# Substitutions in a minibinder against a Methylomonas hemerythrin-like protein

One arginine stands out on the helical surface of the target, a hemerythrin-like domain-containing protein from Methylomonas. It meets the starting 69-residue minibinder in two ways, resting against a tyrosine and pairing its charge with a glutamate.

Target sequence: MSEFIWQDDYKIGHATVDAQHRQLFDLANRIVEADSSETLTHLFALFYQHIRGHFEAEEQLMKHHGYPGYAQHVATHNQMLDRLNDISQTIYHRQWQPADIKVFVSQWVLVHILEEDKLLGEYLKNLPAEATSI

Starting binder sequence: SEEARQRKRLRNYLFFLAEVISAKKAFEKTVSPEVRQRKEDALAAVKAGDDDALDELEEVLDEILDQLQ

The predicted pose of the binder on its target:
């Protein structure tokens, strides 16, 4: 049974962003199931790479549509990246525990989706159709 | 500055990624000498304070990580 179960009510209503959020859960499940230090560090690197790419894409989406919440959203993204750098240090110093990812997903990723990404989704839904064509 | 904080954050991530890649058993077998040299050159430049090399370091490390999957 997977540790992190994707639910449809986590969707914000943007197909690309929703797919990227779902992939975060898939990668996180692979991390908690890792059976060696080498596999763990590789999967964490992939997880981090995916998160950086996802944040860049989301920030471009917000800039393109003039999202008023851009600055706060970017600030949250940077706090999450700081948390990921902290976790990478626990891996480097061999102090890693599965709880590090469990806390990150439950207290940062999911909270960010439900509190901030949902607001972005509502903003995009209420735009004129021409403005949303990119 | 916020830009300086972003560069520091990226440097810290890329140094971690370089360590992960260097520790993989398959690294020298799977990754060509030319790509390994690109990695070493970009890493050395960033360590010497050349932040213009950050984009190249990220590009080459991402390429290596994809090859090692």
């Amino acid at each position: 049974m997977s540790e992190f179960i994707w639910q449809d009510d986590y969707k914000i209503g943007h197909a690309t962003v929703d797919a990227q959020h779902r992939q975060l859960f898939d990668l996180a499940n692979r991390i908690v199931e890792a059976d060696s230090s080498e596999t763990l560090t590789h999967l964490f690197a992939l997880f981090y790479q995916h998160i950086r790419g996802h944040f860049e894409a989301e920030e471009q989406l917000m800039k393109h549509h003039g999202y008023p919440g851009y600055a706060q959203h970017v600030a949250t993204h940077n706090q999450m990246l700081d948390r990921l750098n902290d976790i990478s240090q626990t891996i480097y110093h061999r102090q890693w525990q599965p709880a590090d990812i469990k806390v990150f997903v439950s207290q940062w990723v999911l909270v960010h989706i439900l509190e901030e990404d949902k607001l972005l989704g509502e903003y995009l839904k209420n735009l004129p159709a021409e403005a949303t064509s990119i | 500055s916020e830009e300086a904080r972003q560069r520091k954050r990226l440097r810290n991530y890329l140094f971690f990624l370089a360590e992960v890649i260097s520790a993989k058993k398959a690294f020298e077998k799977t990754v060509s000498p030319e790509v390994r040299q690109r990695k070493e050159d970009a890493l050395a430049a960033v360590k010497a304070g050349d932040d213009d090399a950050l984009d190249e370091l990220e590009e080459v490390l991402d390429e290596i990580l994809d090859q090692l999957q």

All structures and outcomes here are inferred from computational prediction rather than measured.

Along binder helix 1, R9 forms a salt bridge with target D82, Y13 lies against target Y48 and R52, F16 meets target F44 and S88, and V20 touches target T41. On helix 3, E58 pairs with target R52, D62 hydrogen-bonds to target Q49, and L65 covers target H42, A45 and L46. Each binder mutant is made from, and compared with, the best sequence so far, called the working design.

## R to M at position 9 and F to D at position 16

Predicted binding is greatly reduced, and the mutant cannot be placed reliably on the target. Methionine cannot keep the salt bridge to target D82, while aspartate brings a charge to the nonpolar ring of target F44. Either substitution could be responsible.

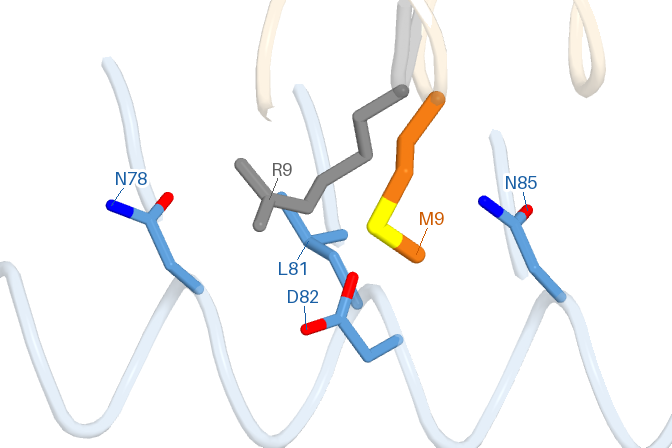
R to M at position 9, laid onto the earlier pose, with the old side chain gray, the new one orange, and target N78, L81, D82 and N85 blue. These views use one predicted model apiece and draw its polar contacts as dashes; the text counts only contacts that most of the models share.

## F to S at position 16 and L to R at position 17

This pair is predicted to be very damaging, leaving no dependable binding arrangement. Serine is probably too small to replace the ring against target F44. Arginine adds bulk and charge where binder L17 only grazes target A45.

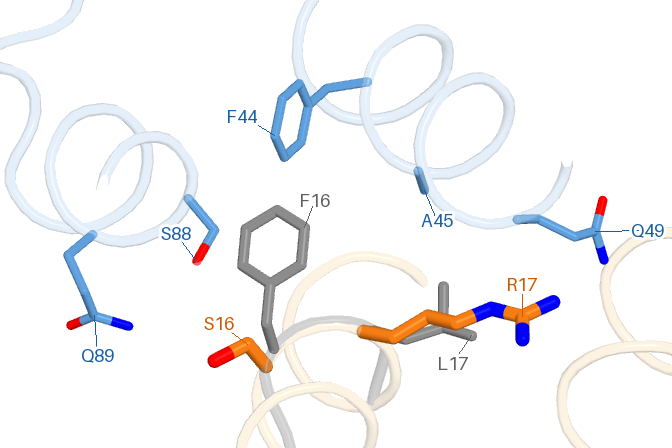
F to S at position 16 and L to R at position 17, laid onto the earlier pose near target F44, A45 and S88.

## E to Q at position 2

Predicted binding is essentially unchanged, so E2 stays. Its hydrogen bond to target N78 fades to a faint contact with glutamine, and binder D62 loses its hydrogen bond to target Q49. Neither bond appears essential.

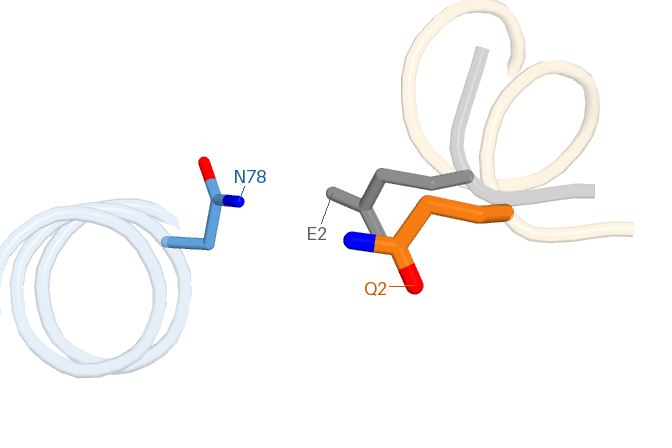
E to Q at position 2, beside target N78.

## S to A at position 22

The modelled interaction gets much stronger, and this mutant becomes the working design. Neither residue makes lasting contact with the target, but binder V20 now reaches target A45. Alanine favors helices more than serine does, so it may steady this end of helix 1.

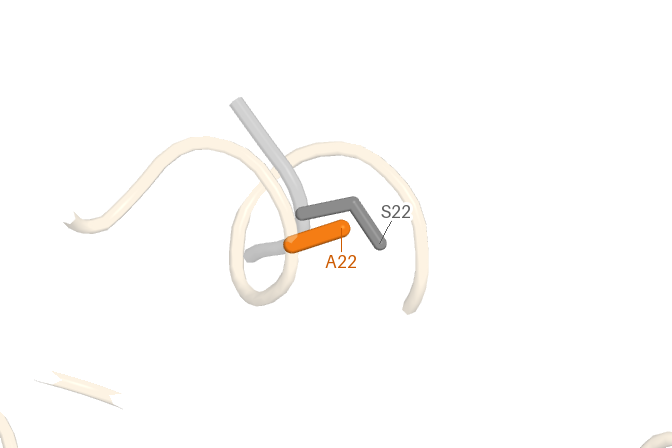
S to A at position 22, with no target residue close enough to draw.

## Q to S at position 6 and Y to L at position 13

The mutant is expected to be a much weaker binder, and its placement is uncertain. Binder Q6 only brushes target N78, whereas Y13 lays a broad ring against target Y48 and R52. Losing that ring is the likelier cause, though the two effects are not separated.

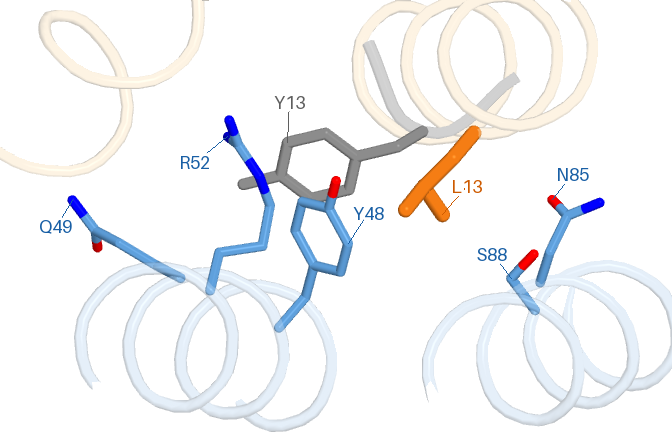
Y to L at position 13, near target Y48, Q49 and R52.

## Y to W at position 13

Tryptophan is predicted to make the binder hold far more weakly. It keeps target Y48 but trades target R52 for F44 and A45. Although binder R9 and K24 gain contacts, F16 leaves target T41 and A45, and V20 also loses target A45. The larger ring seems to displace its neighbors.

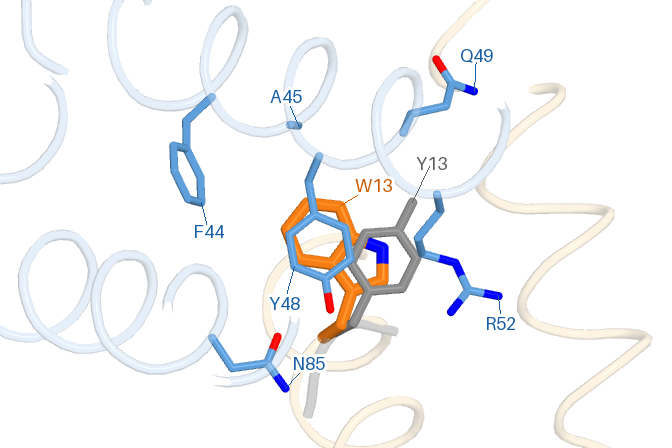
Y to W at position 13, among target F44, A45, Y48 and R52.

## E to A at position 63

Predicted binding is improved, and A63 joins A22 in the working design. This helix 3 position has no consistent target contact before or after, so contacts do not explain the gain. Removing a charge from an acidic stretch might ease repulsion within the binder.

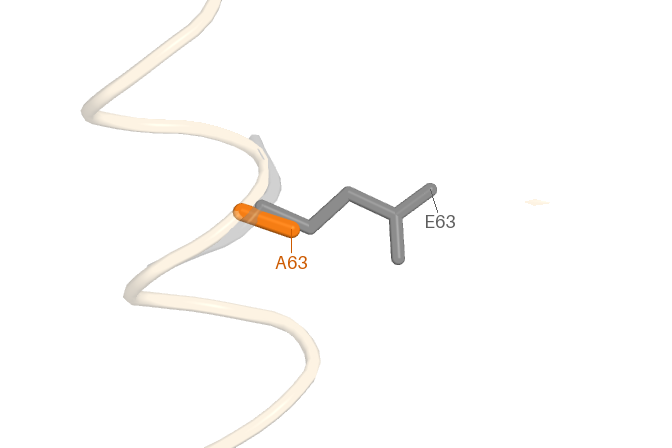
E to A at position 63, with no target residue in drawing range.

## E to A at position 19 and E to M at position 58

The modelled interaction gets much weaker, and no convincing complex emerges. Alanine offers less surface than binder E19 to target Y92, and methionine cannot replace the salt bridge from binder E58 to target R52. One or both losses may matter.

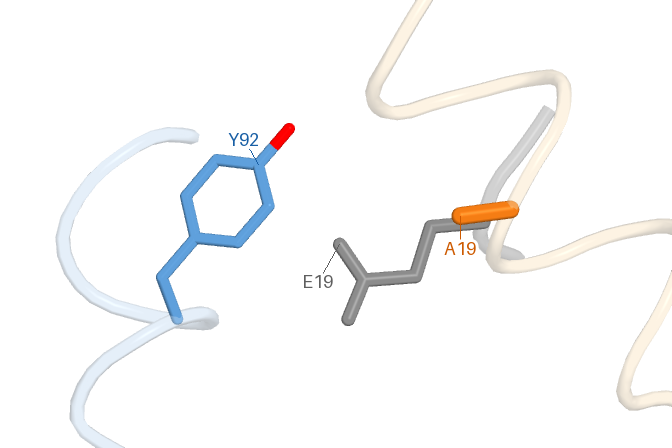
E to A at position 19, laid onto the earlier pose beside target Y92.

## N to P at position 12 and K to N at position 24

Together these substitutions sharply reduce predicted binding. Binder N12 skims target N85 and Q89, while proline settles against N85. Binder loop residue 24 gives up target H42 for a glancing contact with target E38. Binder R9 and L17 also lose their packing against target N85 and A45, respectively. Proline lacks the backbone hydrogen that helices rely on and may distort helix 1.

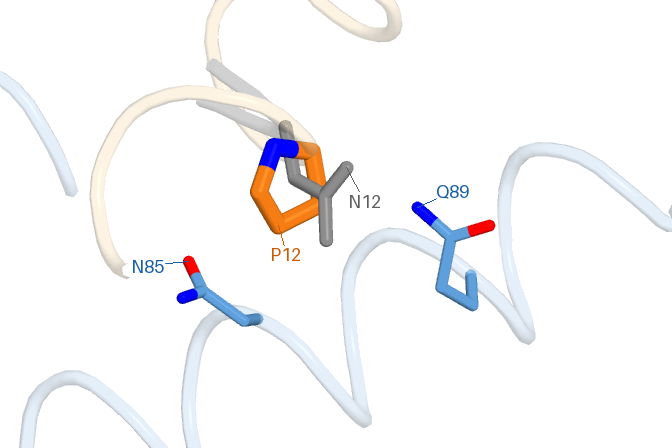
N to P at position 12, near target N85 and Q89.

## D to E at position 41

This substitution is predicted to be tolerated, without a clear gain, and is not kept. It preserves the charge at a helix 2 position where neither side chain engages the target.

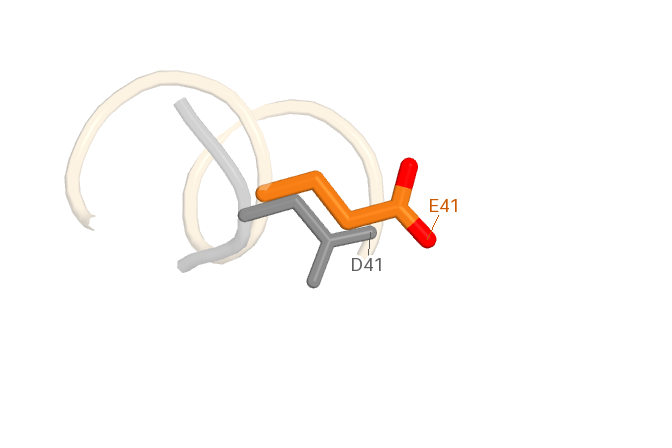
D to E at position 41, with no target residue near enough to show.

## L to V at position 17 and K to Q at position 24

A far weaker binder is expected. Glutamine keeps the lysine's contact with target H42, but the shorter valine no longer reaches target A45, and binder R9 slips off target N85. These contacts point toward position 17 without isolating it.

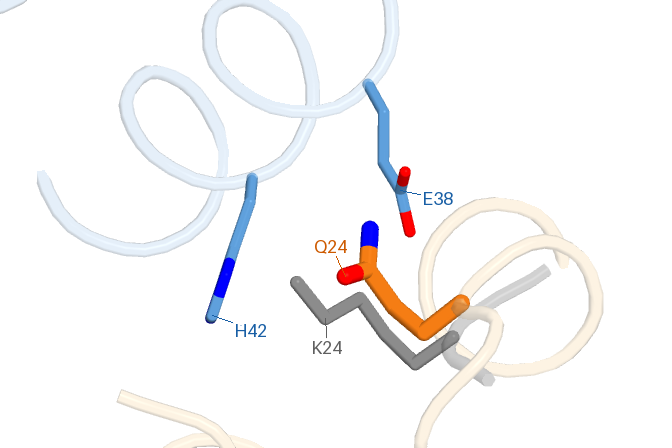
K to Q at position 24, near target E38 and H42.

## L to Q at position 65

Predicted binding drops steeply, with no trustworthy placement. In the working design, L65 nestles against target A45, L46 and Q49. A polar amide probably suits this largely nonpolar patch poorly.

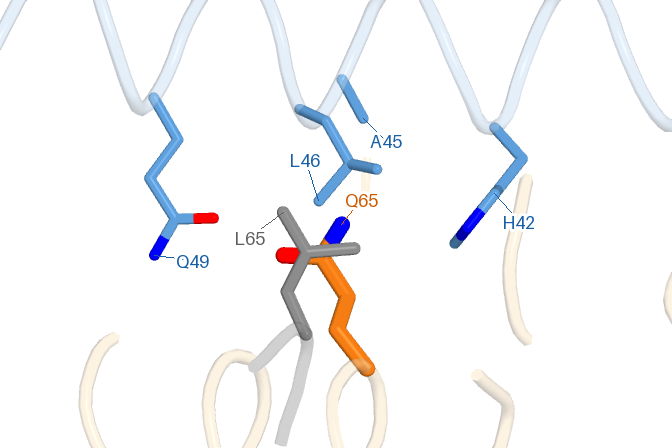
L to Q at position 65, facing target H42, A45, L46 and Q49.

## F to R at position 15 and L to V at position 65

The mutant is predicted to bind much more weakly, in no settled orientation. Arginine adds charge where binder F15 lightly touches target Y92. Valine keeps position 65 nonpolar, but it is less suited to helices and may fall short of target A45 and L46.

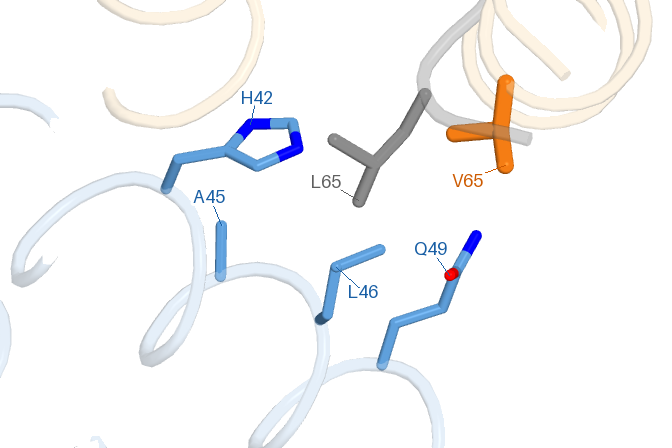
L to V at position 65, laid onto the earlier pose near target A45, L46 and Q49.

## L to A at position 65

Alanine is predicted to be severely damaging here, leaving the complex poorly defined. Because it is nonpolar and favors helices, the likely problem is size: a methyl group cannot span target A45, L46 and Q49 as leucine does.

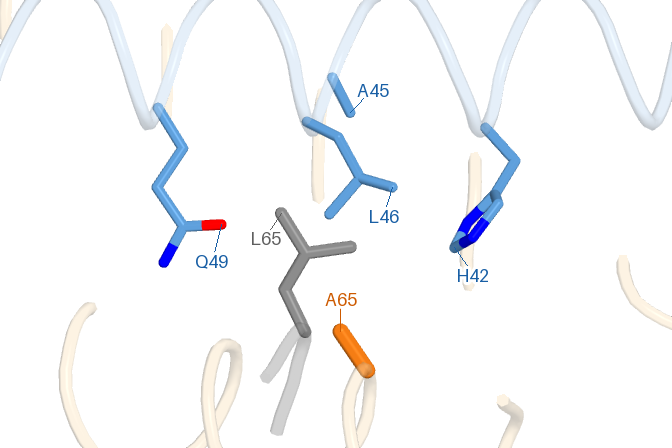
L to A at position 65, opposite target H42, A45, L46 and Q49.

## L to M at position 17

The modelled interaction becomes far weaker. Methionine loses the leucine's contact with target A45, and binder Q69 parts from target L46. Since both the shorter valine and the longer methionine miss target A45, shape seems to matter beyond nonpolar character.

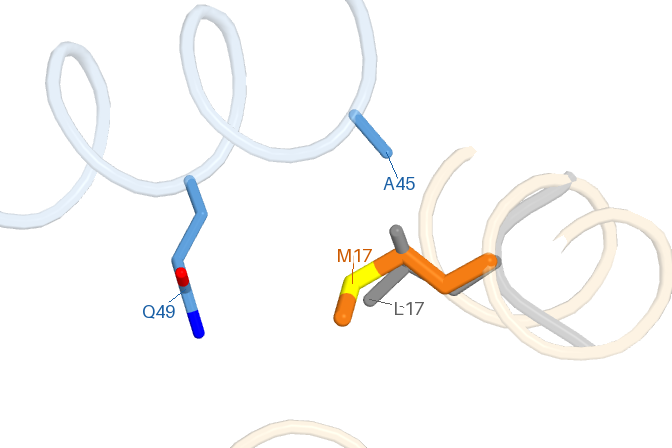
L to M at position 17, near target A45 and Q49.

## L to Y at position 10

Predicted binding stays about level, so L10 remains. Tyrosine leans on target R52, which leucine hardly reaches, and binder Y13 gains target Q49. However, binder L65 loses target A45, L46 and Q49, so gains on helix 1 may offset losses on helix 3.

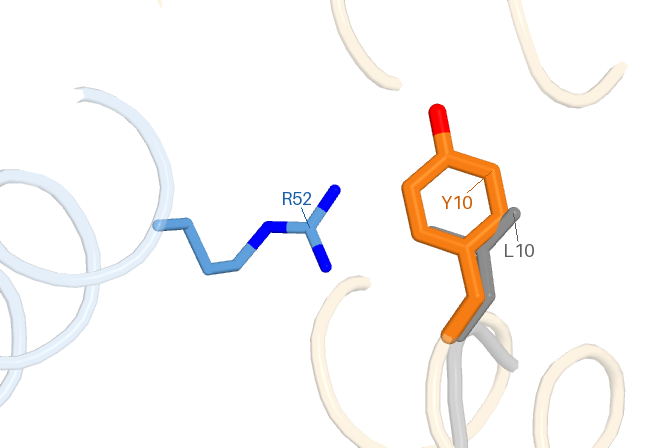
L to Y at position 10, beside target R52.

## N to M at position 12 and K to N at position 24

This mutant is predicted to bind more tightly, and both substitutions are kept. Methionine lies against target N85 and Q89, which asparagine only skims, while position 24 loosens its contact with target H42. Binder E2 gains a hydrogen bond to target N78, and binder Y13 reaches target Q49. Binder R9 trades a hydrogen bond to target N78 for packing there and leaves target N85.

The earlier proline mutant differs only at position 12, so methionine is clearly favored over proline. Whether binder N24 itself helps is unresolved.

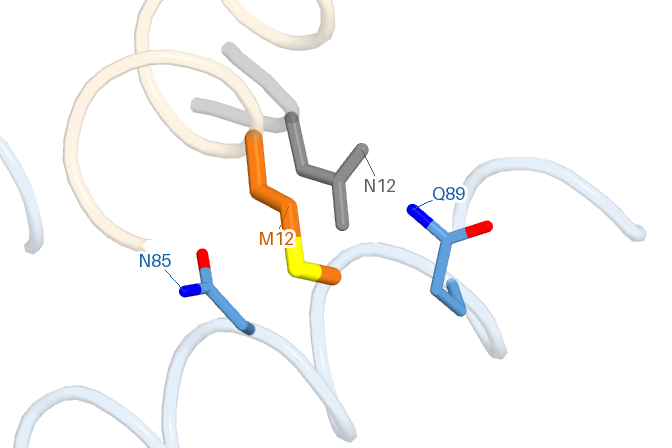
N to M at position 12, against target N85 and Q89.

## The resulting design

The best design combines N to M at position 12, S to A at position 22, K to N at position 24 and E to A at position 63. It is expected to be a much stronger binder than the start, and its interface is predicted with confidence.

Final binder sequence: SEEARQRKRLRMYLFFLAEVIAANKAFEKTVSPEVRQRKEDALAAVKAGDDDALDELEEVLDAILDQLQ

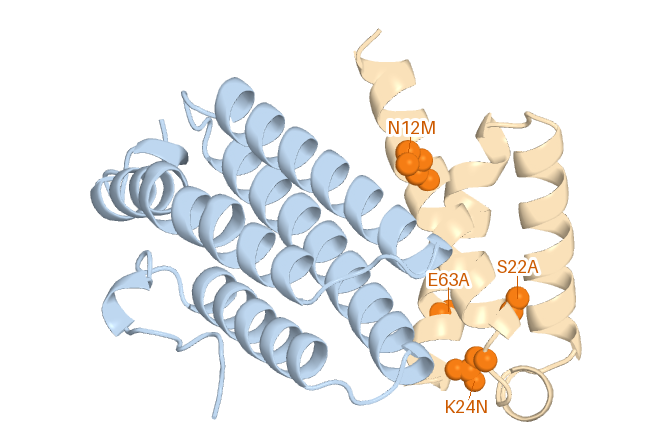
The final complex, with the target pale blue, the binder pale orange and the substituted side chains as orange spheres.

## What this target wants from a binder

The predictions favor a closely fitted nonpolar center, with binder F16, L17, V20 and L65 surrounding target A45. Leucine is preferred over every alternative tried at positions 17 and 65, and tyrosine at position 13, against target Y48 and R52.

Around that center, the favored design keeps binder R9 and E58 opposite target D82 and R52, binder E19 against target Y92, and hydrogen bonds from binder D62 and D66 to target Q49. It also lays the flexible M12 across target N85 and Q89. The separate worth of these contacts is untested. Away from the interface, alanine is predicted to be advantageous at binder positions 22 and 63.

The predictions argue against a small or polar residue at binder position 65, tryptophan at 13 and methionine at 17. Paired substitutions also suggest, less firmly, avoiding proline at 12, polar replacements for F16 and the removal of either salt bridge.